The target is a DUF2147 domain-containing protein from Chryseolinea, possibly a single domain of it, with the sequence: MAIALFLSFGTTGFSVLSPAERIVGVWESEEKNLLIQISKEGGHYVGKMTYYQCATETIMRSRVDIENPDPKLVGRKLLGLKLVEQLSYQGNNVWGGGKIYDPNSGHTYDARVQLTNLNTVVVRGYWKFRWLGRSMVFNRRLESRSN

The starting design is a 64-residue minibinder: MIFFFFFNFPYYRLNNVKDPAKLKALAEAYGISLKDFLEFRRLYKGNDKLLEEKLEEFKKKKLQ

The two are predicted to dock like this:
């Protein structure tokens, strides 16, 4: 029933997504150890970590940002953390101008995201120059109850 | 050099934190004094998994 949601009524109808909004959704890393929920915030796009692989749900909800270089930020929870911020659509299915934070190292990198098809993005983090970076592939996930 | 590392959390390295301000922030996150946090680290030195488990157990008991 993939097309059953095309119904519209009166002034409340099915919205047509702009090219920039195509990045909105829940994205699963290729290794399936990470979910990032991308949403629009204040004219930009942000990505929050809504799941990461760990031993138990309790541990996942309790861990804090121990590698953060700013001691005032160390106590913030990892779950729900904005890993990606300030992304702006640049055309041609590319979002850039943002930052990506890696809680394993405490480092922040420049971020570039490219939608290679409607269900796949390549997230690239780099420092200073684009060749000083790495990429990860994420696949779009249908909304799940595990939120 | 530039170690861009997405999301392998098998090691939550509570025993490796050295910065006094970070240690205070960690103790606050567990709801215990810095003195007690450091005692937990001494008791479970070298075993980050067990240290985390014991801190979480203590945190749960405080919320009861």
């Amino acid at each position: 029933m993939a097309i059953a949601l095309f119904l519209s009524f009166g002034t409340t109808g099915f919205s047509v997504l702009s090219p920039a909004e195509r990045i909105v959704g829940v994205w699963e890393s290729e290794e399936k150890n990470l979910l990032i929920q991308i949403s629009k915030e204040g004219g930009h796009y942000v990505g929050k970590m809504t799941y990461y692989q760990c031993a138990t749900e309790t541990i996942m909800r309790s861990r804090v940002d121990i590698e953060n270089p700013d001691p005032k930020l160390v106590g913030r929870k990892l779950l729900g953390l904005k890993l990606v911020e300030q992304l702006s659509y640049q055309g041609n299915n590319v979002w850039g101008g943002g930052k990506i934070y890696d809680p394993n190292s405490g480092h922040t990198y420049d971020a570039r995201v490219q939608l290679t098809n409607l269900n796949t993005v390549v997230v690239r983090g780099y420092w200073k120059f684009r060749w000083l970076g790495r990429s990860m592939v994420f696949n779009r996930r249908l909304e799940s109850r595990s939120n | 050099m530039i170690f861009f590392f997405f999301f392998n959390f098998p090691y939550y390295r509570l025993n490796n934190v050295k910065d006094p301000a970070k240690l205070k922030a960690l103790a606050e996150a567990y709801g215990i004094s810095l003195k007690d946090f450091l005692e937990f680290r001494r008791l479970y030195k070298g075993n980050d998994k067990l240290l985390e488990e014991k801190l979480e157990e203590f945190k749960k008991k405080k919320l009861q």

The target's site includes hydrophobic strand residues (Leu34, Met49, Leu83, Ile100, Met136) beside the Asp102 to Asn104 turn, and a partly helical stretch from Thr58 to Lys77. The binder meets the former with its phenylalanine-rich N-terminal loop, and the latter mainly with the rest of that loop and its first and third helices. All structures and binding outcomes here are computed, not measured. Substituted residues are always the binder's, and the residues they contact are the target's. The starting design is the initial running best.

The first candidate combines F37Y and K59L. Phe37 has no stable contact, while Lys59 lies near the like-charged Lys77. Predicted binding is greatly reduced, and the pair is dropped. No reliable binding mode emerges, so relieving the apparent repulsion is not enough here, and either substitution could be responsible.

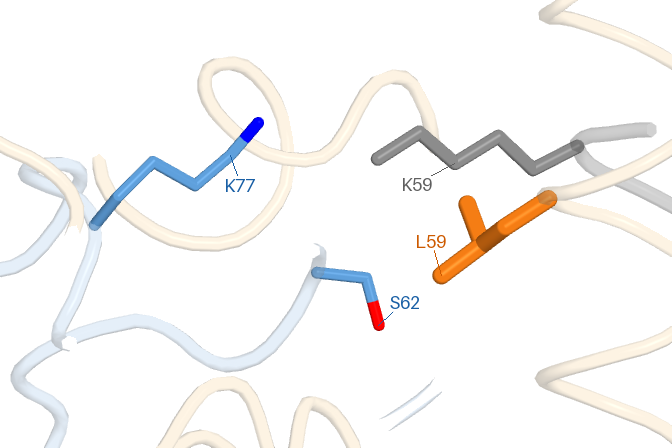
K59L, with the variant laid onto the earlier pose, showing the old side chain in gray, the new in orange and the target's Ser62 and Lys77 in blue. These views use one predicted model apiece and draw its polar contacts as dashes; the text follows the consensus of the predictions, so the two can differ.

E52L and K60E follow. Glu52 rests against Ile59 and forms a salt bridge with Arg63, and Lys60 grazes Thr58. The variant should bind far less tightly than the running best, and is discarded. Its placement is uncertain, plausibly because leucine cannot pair with arginine, although the charge reversal at position 60 may contribute.

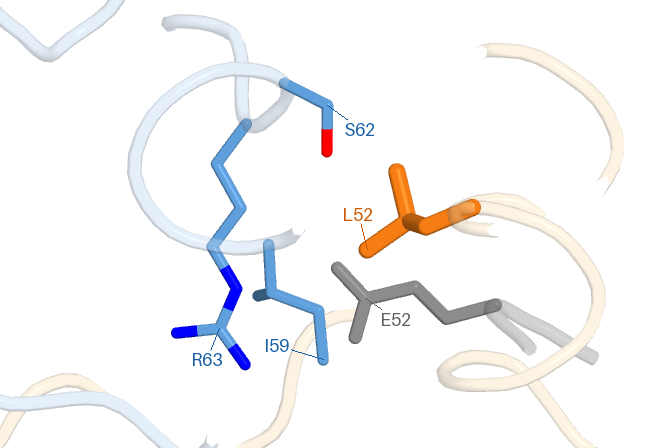
E52L beside the target's Ile59, Ser62 and Arg63.

E52H and E56T replace the same bridging glutamate and Glu56, which touches Ile59 and hydrogen-bonds to Ser62. Bearing both, the binder is predicted to bind much less strongly, and neither is kept. Again no dependable complex forms, perhaps because histidine lacks the negative charge that suits Arg63.

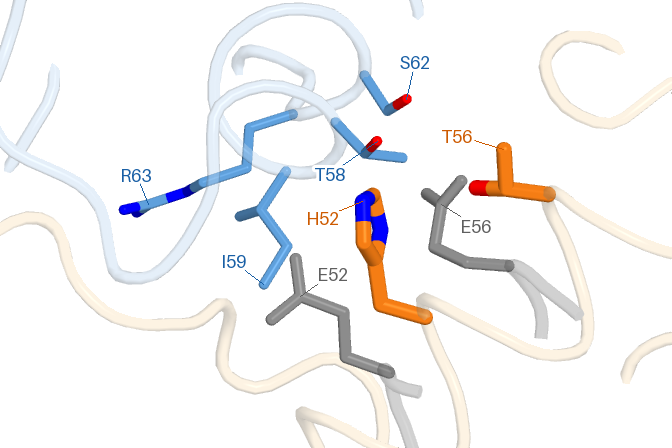
E52H and E56T with the target's Thr58, Ile59, Ser62 and Arg63.

P10S alters a loop proline with no lasting contact, and K60Q the lysine grazing Thr58. Predicted binding improves, making this the running best. Ser10 stays free, while Gln60 and the binder's Glu56 both settle against Thr58. A neutral side chain may fit better there, though the pair cannot be separated.

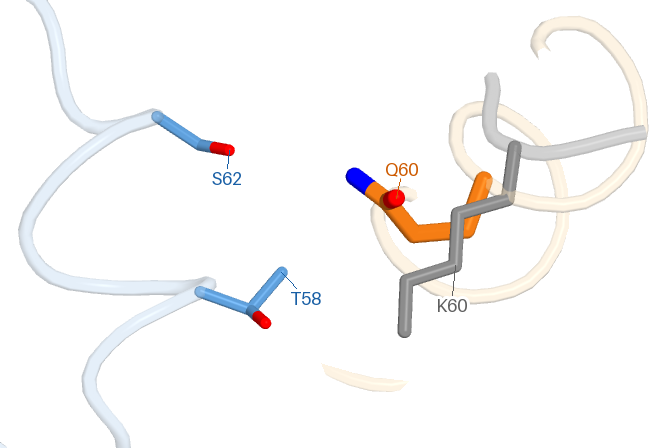
K60Q near the target's Thr58 and Ser62.

L14I and V17I change loop residues that each brush Ile66. The variant is expected to be far less able to bind, and is set aside. Ile17 sits more firmly on Ile66 and Ile14 still only brushes it, so the contacts do not explain the loss.

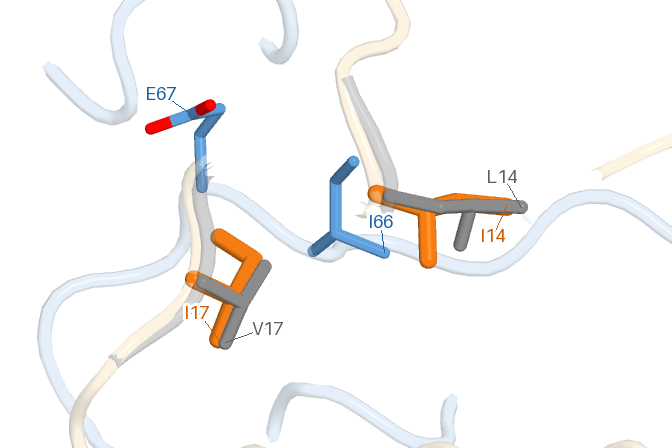
L14I and V17I beside the target's Ile66 and Glu67.

N16R replaces an asparagine without a stable partner, and L26I a first-helix leucine lying against Ile66 and Val74. The model expects binding to rise, and both are carried forward. Ile26 retains those hydrophobic contacts and Arg16 has none as yet. The binder's Tyr12 reaches Leu78 and its Val17 closes on Ile66, but other contacts lapse, leaving the cause unclear.

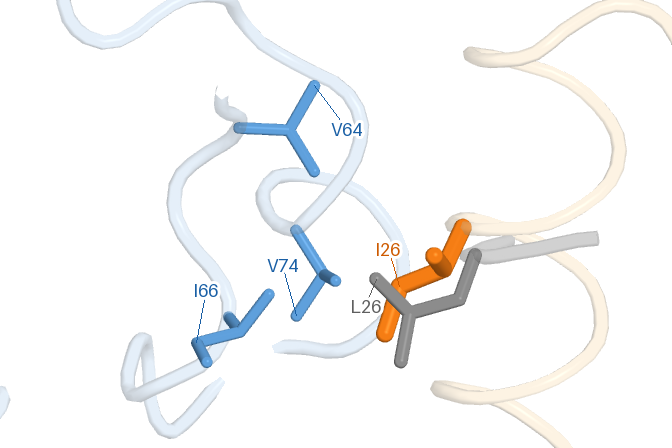
L26I among the target's Val64, Ile66 and Val74.

In the candidate with F6P and E52M, the backbone of Phe6 initially hydrogen-bonds to Asn104, and Glu52 pairs with Arg63. Predicted binding is reduced, and the running best stands. Pro6 keeps the backbone bond, while Met52 touches Ser62 and Arg63 without a salt bridge. The binder's Phe9 also loses its backbone bond to Arg63, suggesting a weaker hold on this arginine.

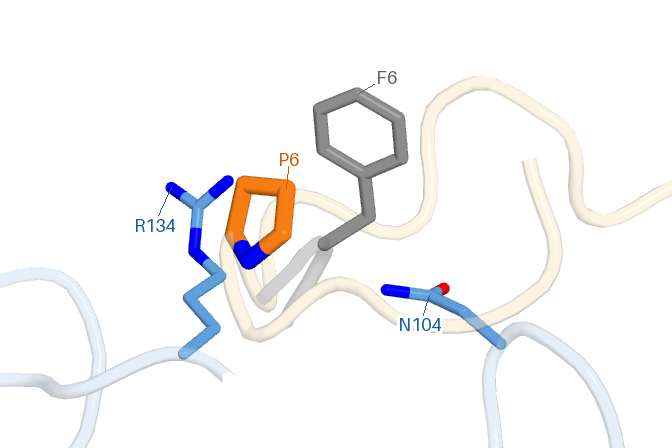
F6P near the target's Asn104 and Arg134.

Y11E and L34Y affect binder positions with no persistent contact. The variant should bind about as well as the running best, and is not adopted. Neither new side chain engages the target, which probably explains the tolerance.

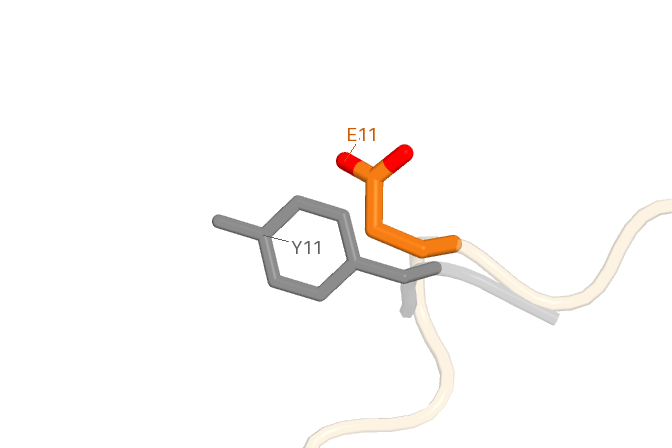
Y11E, with no target residue close enough to be drawn.

L14Q replaces a leucine now lying against Ile66, and K59S a lysine skimming Ser62. With these, the binder is predicted to bind far less strongly, and both are rejected. No convincing arrangement is found. Position 14 has now fared badly with both isoleucine and glutamine, so leucine's particular shape may matter, although neither was tested alone.

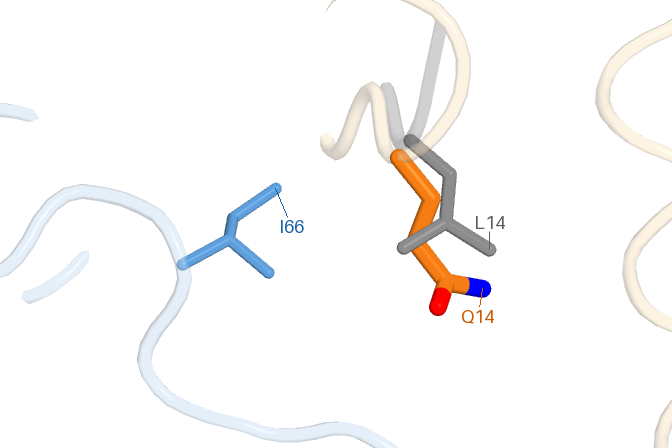
L14Q beside the target's Ile66.

V17I returns alongside N47S, with Val17 now against Ile66 and Asn47 making no regular contact. In binding terms the variant is predicted to be improved, and it becomes the running best. Ile17 stays on Ile66, Ser47 remains free, and the binder's Lys22 and Ala29 regain Pro69 and Val64. Extra hydrophobic bulk may help, and the result casts suspicion on L14I for the earlier loss, though the background differs.

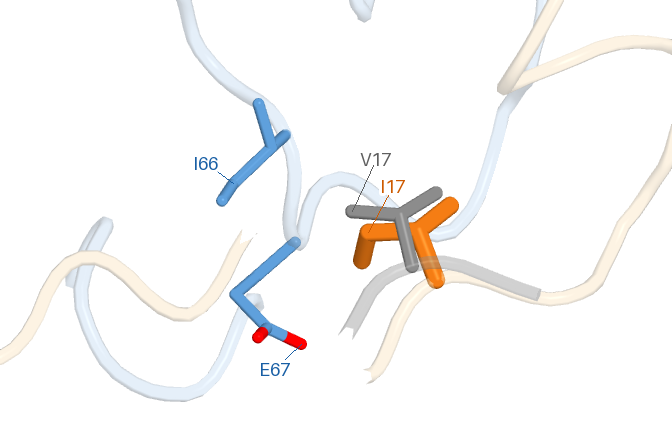
V17I next to the target's Ile66 and Glu67.

F3L changes a phenylalanine resting on Tyr109, and E52S the glutamate that touches Ile59 and bridges to Arg63. The pair is expected to leave the binder much less able to bind, and is dropped. Leu3 disengages, and Ser52 keeps only Ile59. The missing salt bridge is again a likely cause.

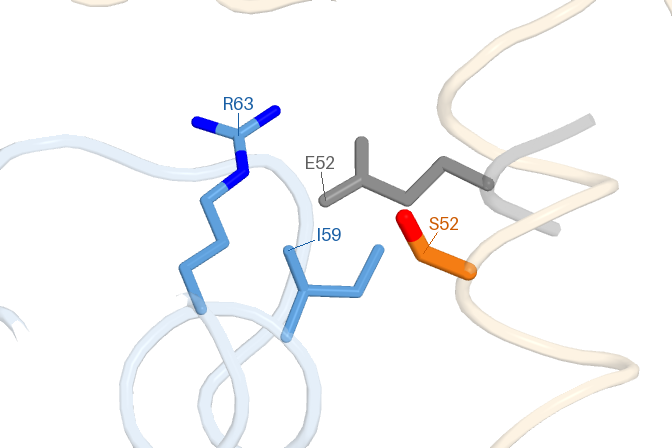
E52S with the target's Ile59 and Arg63.

F4W and F6M act on Phe4, which skims Asp102 and Asn104, and Phe6, which lies against Arg134. The model expects binding to hold, and the running best is retained. Trp4 takes over Arg134 while Met6 skims Asp102 and Asn104, an exchange of roles that may even out.

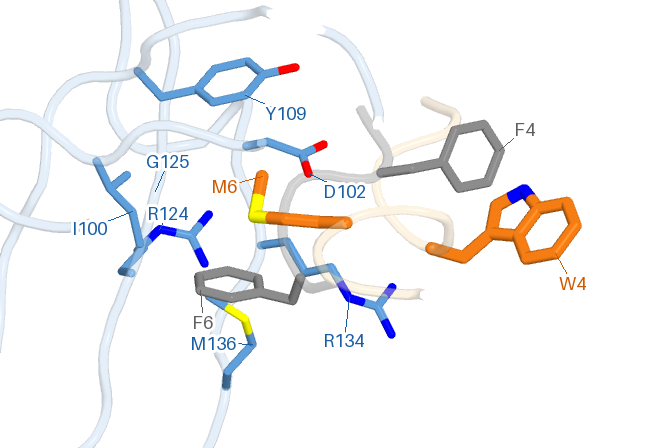
F4W and F6M near target residues including Asp102, Tyr109 and Arg134.

E56V and K59Y replace residues that both hydrogen-bond to Ser62, with Glu56 also touching Thr58 and Lys59 close to Lys77. Predicted binding is improved, and the pair is carried forward. Val56 makes only light contact, but Tyr59 lies against Thr58, Ser62 and Lys77 and hydrogen-bonds to the Arg61 backbone. The binder's Tyr30 also bonds to the Ser62 backbone. Tyrosine plausibly helps by adding a broad ring and a hydroxyl as well as removing charge, a combination leucine and serine lack, but Val56 may share the credit.

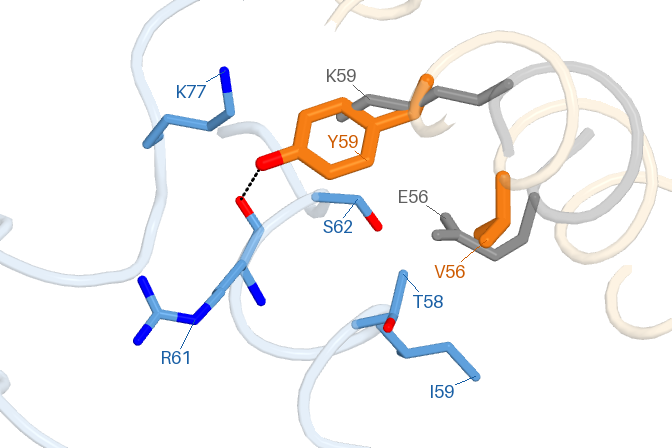
E56V and K59Y with the target's Thr58, Ile59, Arg61, Ser62 and Lys77.

F4W recurs with A21L, at a point where Phe4 has no stable contact and Ala21 rests on Pro71. The variant should bind about as tightly as the running best, and is not kept. Trp4 reaches Gly133 and Leu21 stays on Pro71, the added bulk apparently bringing little.

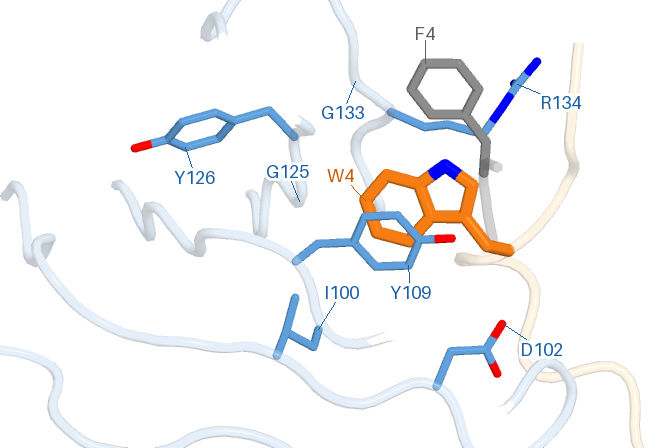
F4W near target residues including Tyr109, Gly133 and Arg134.

I2T changes an unengaged isoleucine, and F6I the phenylalanine against Arg134. Bearing these, the binder is predicted to bind with similar strength, so the running best stays. Thr2 is free, Ile6 makes backbone hydrogen bonds to Asp102 and Asn104, and the binder's Phe3 meets Tyr109, Leu132 and Gly133. The loop seems to have interchangeable ways of resting on the target.

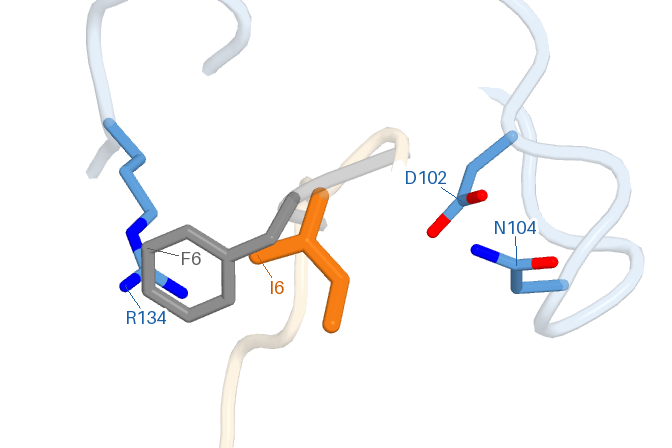
F6I with the target's Asp102, Asn104 and Arg134.

R13Q replaces an arginine grazing Ile66 and Glu67, and E52Y the partner of Arg63. Predicted binding is severely impaired, and the candidate is discarded. Gln13 loses contact and the binder shifts to another pose, with Tyr52 against Tyr109, Tyr126, Trp127, Leu132 and Gly133. This suggests that the salt bridge helps fix the original orientation.

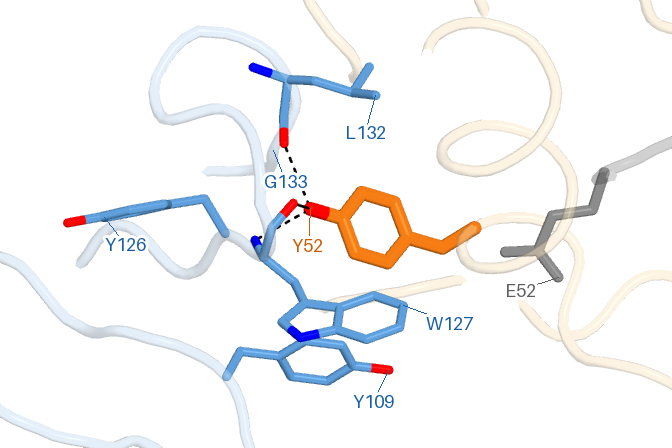
E52Y, with the old binder laid onto the new pose, among the target's Tyr109, Tyr126, Trp127, Leu132 and Gly133.

I2W alters the unengaged Ile2, and Q60T the glutamine against Thr58. The variant is expected to be about as able to bind, and is not adopted. Trp2 finds no partner and Thr60 only brushes Thr58, so that contact appears to matter little.

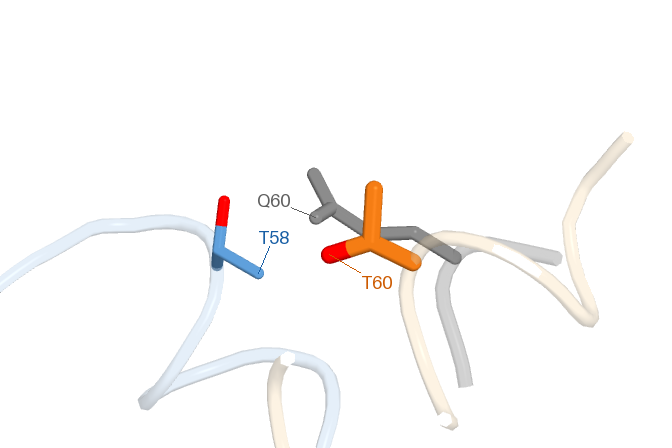
Q60T beside the target's Thr58.

F5D removes a ring lying against Asp102 and Tyr109, and A21Y enlarges the alanine on Pro71. The model expects binding to hold, leaving the running best in place. Asp5 only skims Asp102 and Asn104, and Tyr21 keeps Pro71. The binder's Phe3 moves onto Tyr109, perhaps compensating.

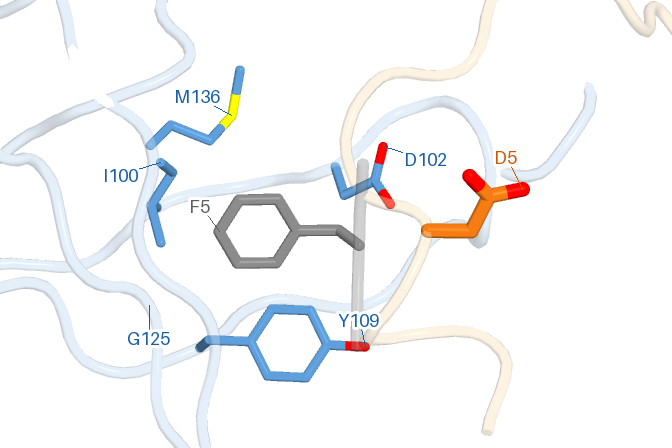
F5D near target residues including Ile100, Asp102 and Tyr109.

F3L and F7D replace Phe3, against His107, and Phe7, nestled among Leu34, Leu83, Ile100, Asp102, Pro103 and Met136. Predicted binding is essentially unchanged, and the pair is not kept. Leu3 grazes Arg134 and Asp7 has no stable contact. The contacts do not explain why losing so well-seated a ring costs so little.

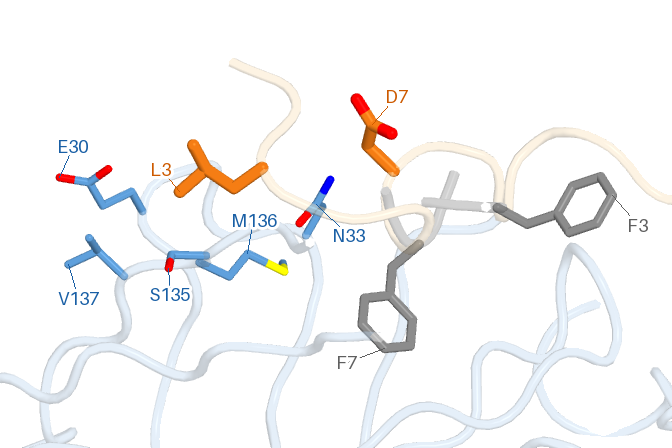
F3L and F7D, with the old binder laid onto the new pose, near target residues including Asn33 and Met136.

The best design overall carries P10S, N16R, V17I, L26I, N47S, E56V, K59Y and K60Q. It is predicted to bind far better than the start, with a confidently modelled interface, and its sequence is: MIFFFFFNFSYYRLNRIKDPAKLKAIAEAYGISLKDFLEFRRLYKGSDKLLEEKLVEFYQKKLQ

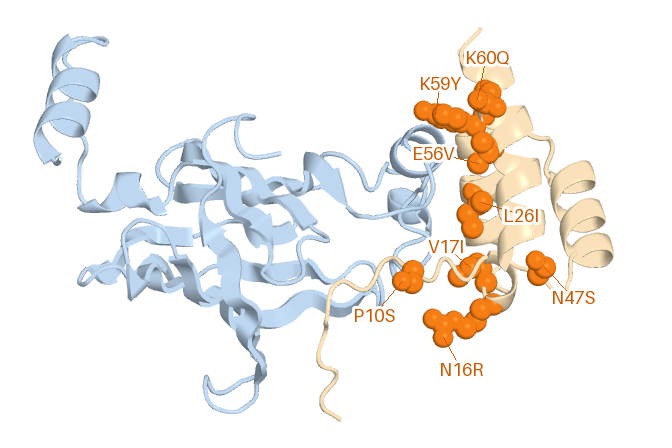
The final complex, with the target pale blue, the binder pale orange and side chains that differ from the start as orange spheres.

The predictions favor a binder anchored along the target's Thr58 to Lys77 stretch. They prefer glutamate at binder position 52, opposite Arg63, and tyrosine at 59, accompanied by Val56, against Thr58, Ser62 and Lys77. The target's Ile66 and Val74 suit aliphatic side chains, here Leu14, Ile17 and Ile26, while the binder's Arg16 ends up paired with Glu67. The binder's Phe9 and Tyr12 supply aromatic contacts and hydrogen bonds around Tyr52, Arg63 and Val64, but were never varied. Binder positions 2 to 7 and 21 tolerate varied side chains without predicted gain. The changes to avoid are replacing Glu52 or Leu14 and placing leucine or serine at 59, since every such candidate lowers predicted binding, although each also carries a second substitution.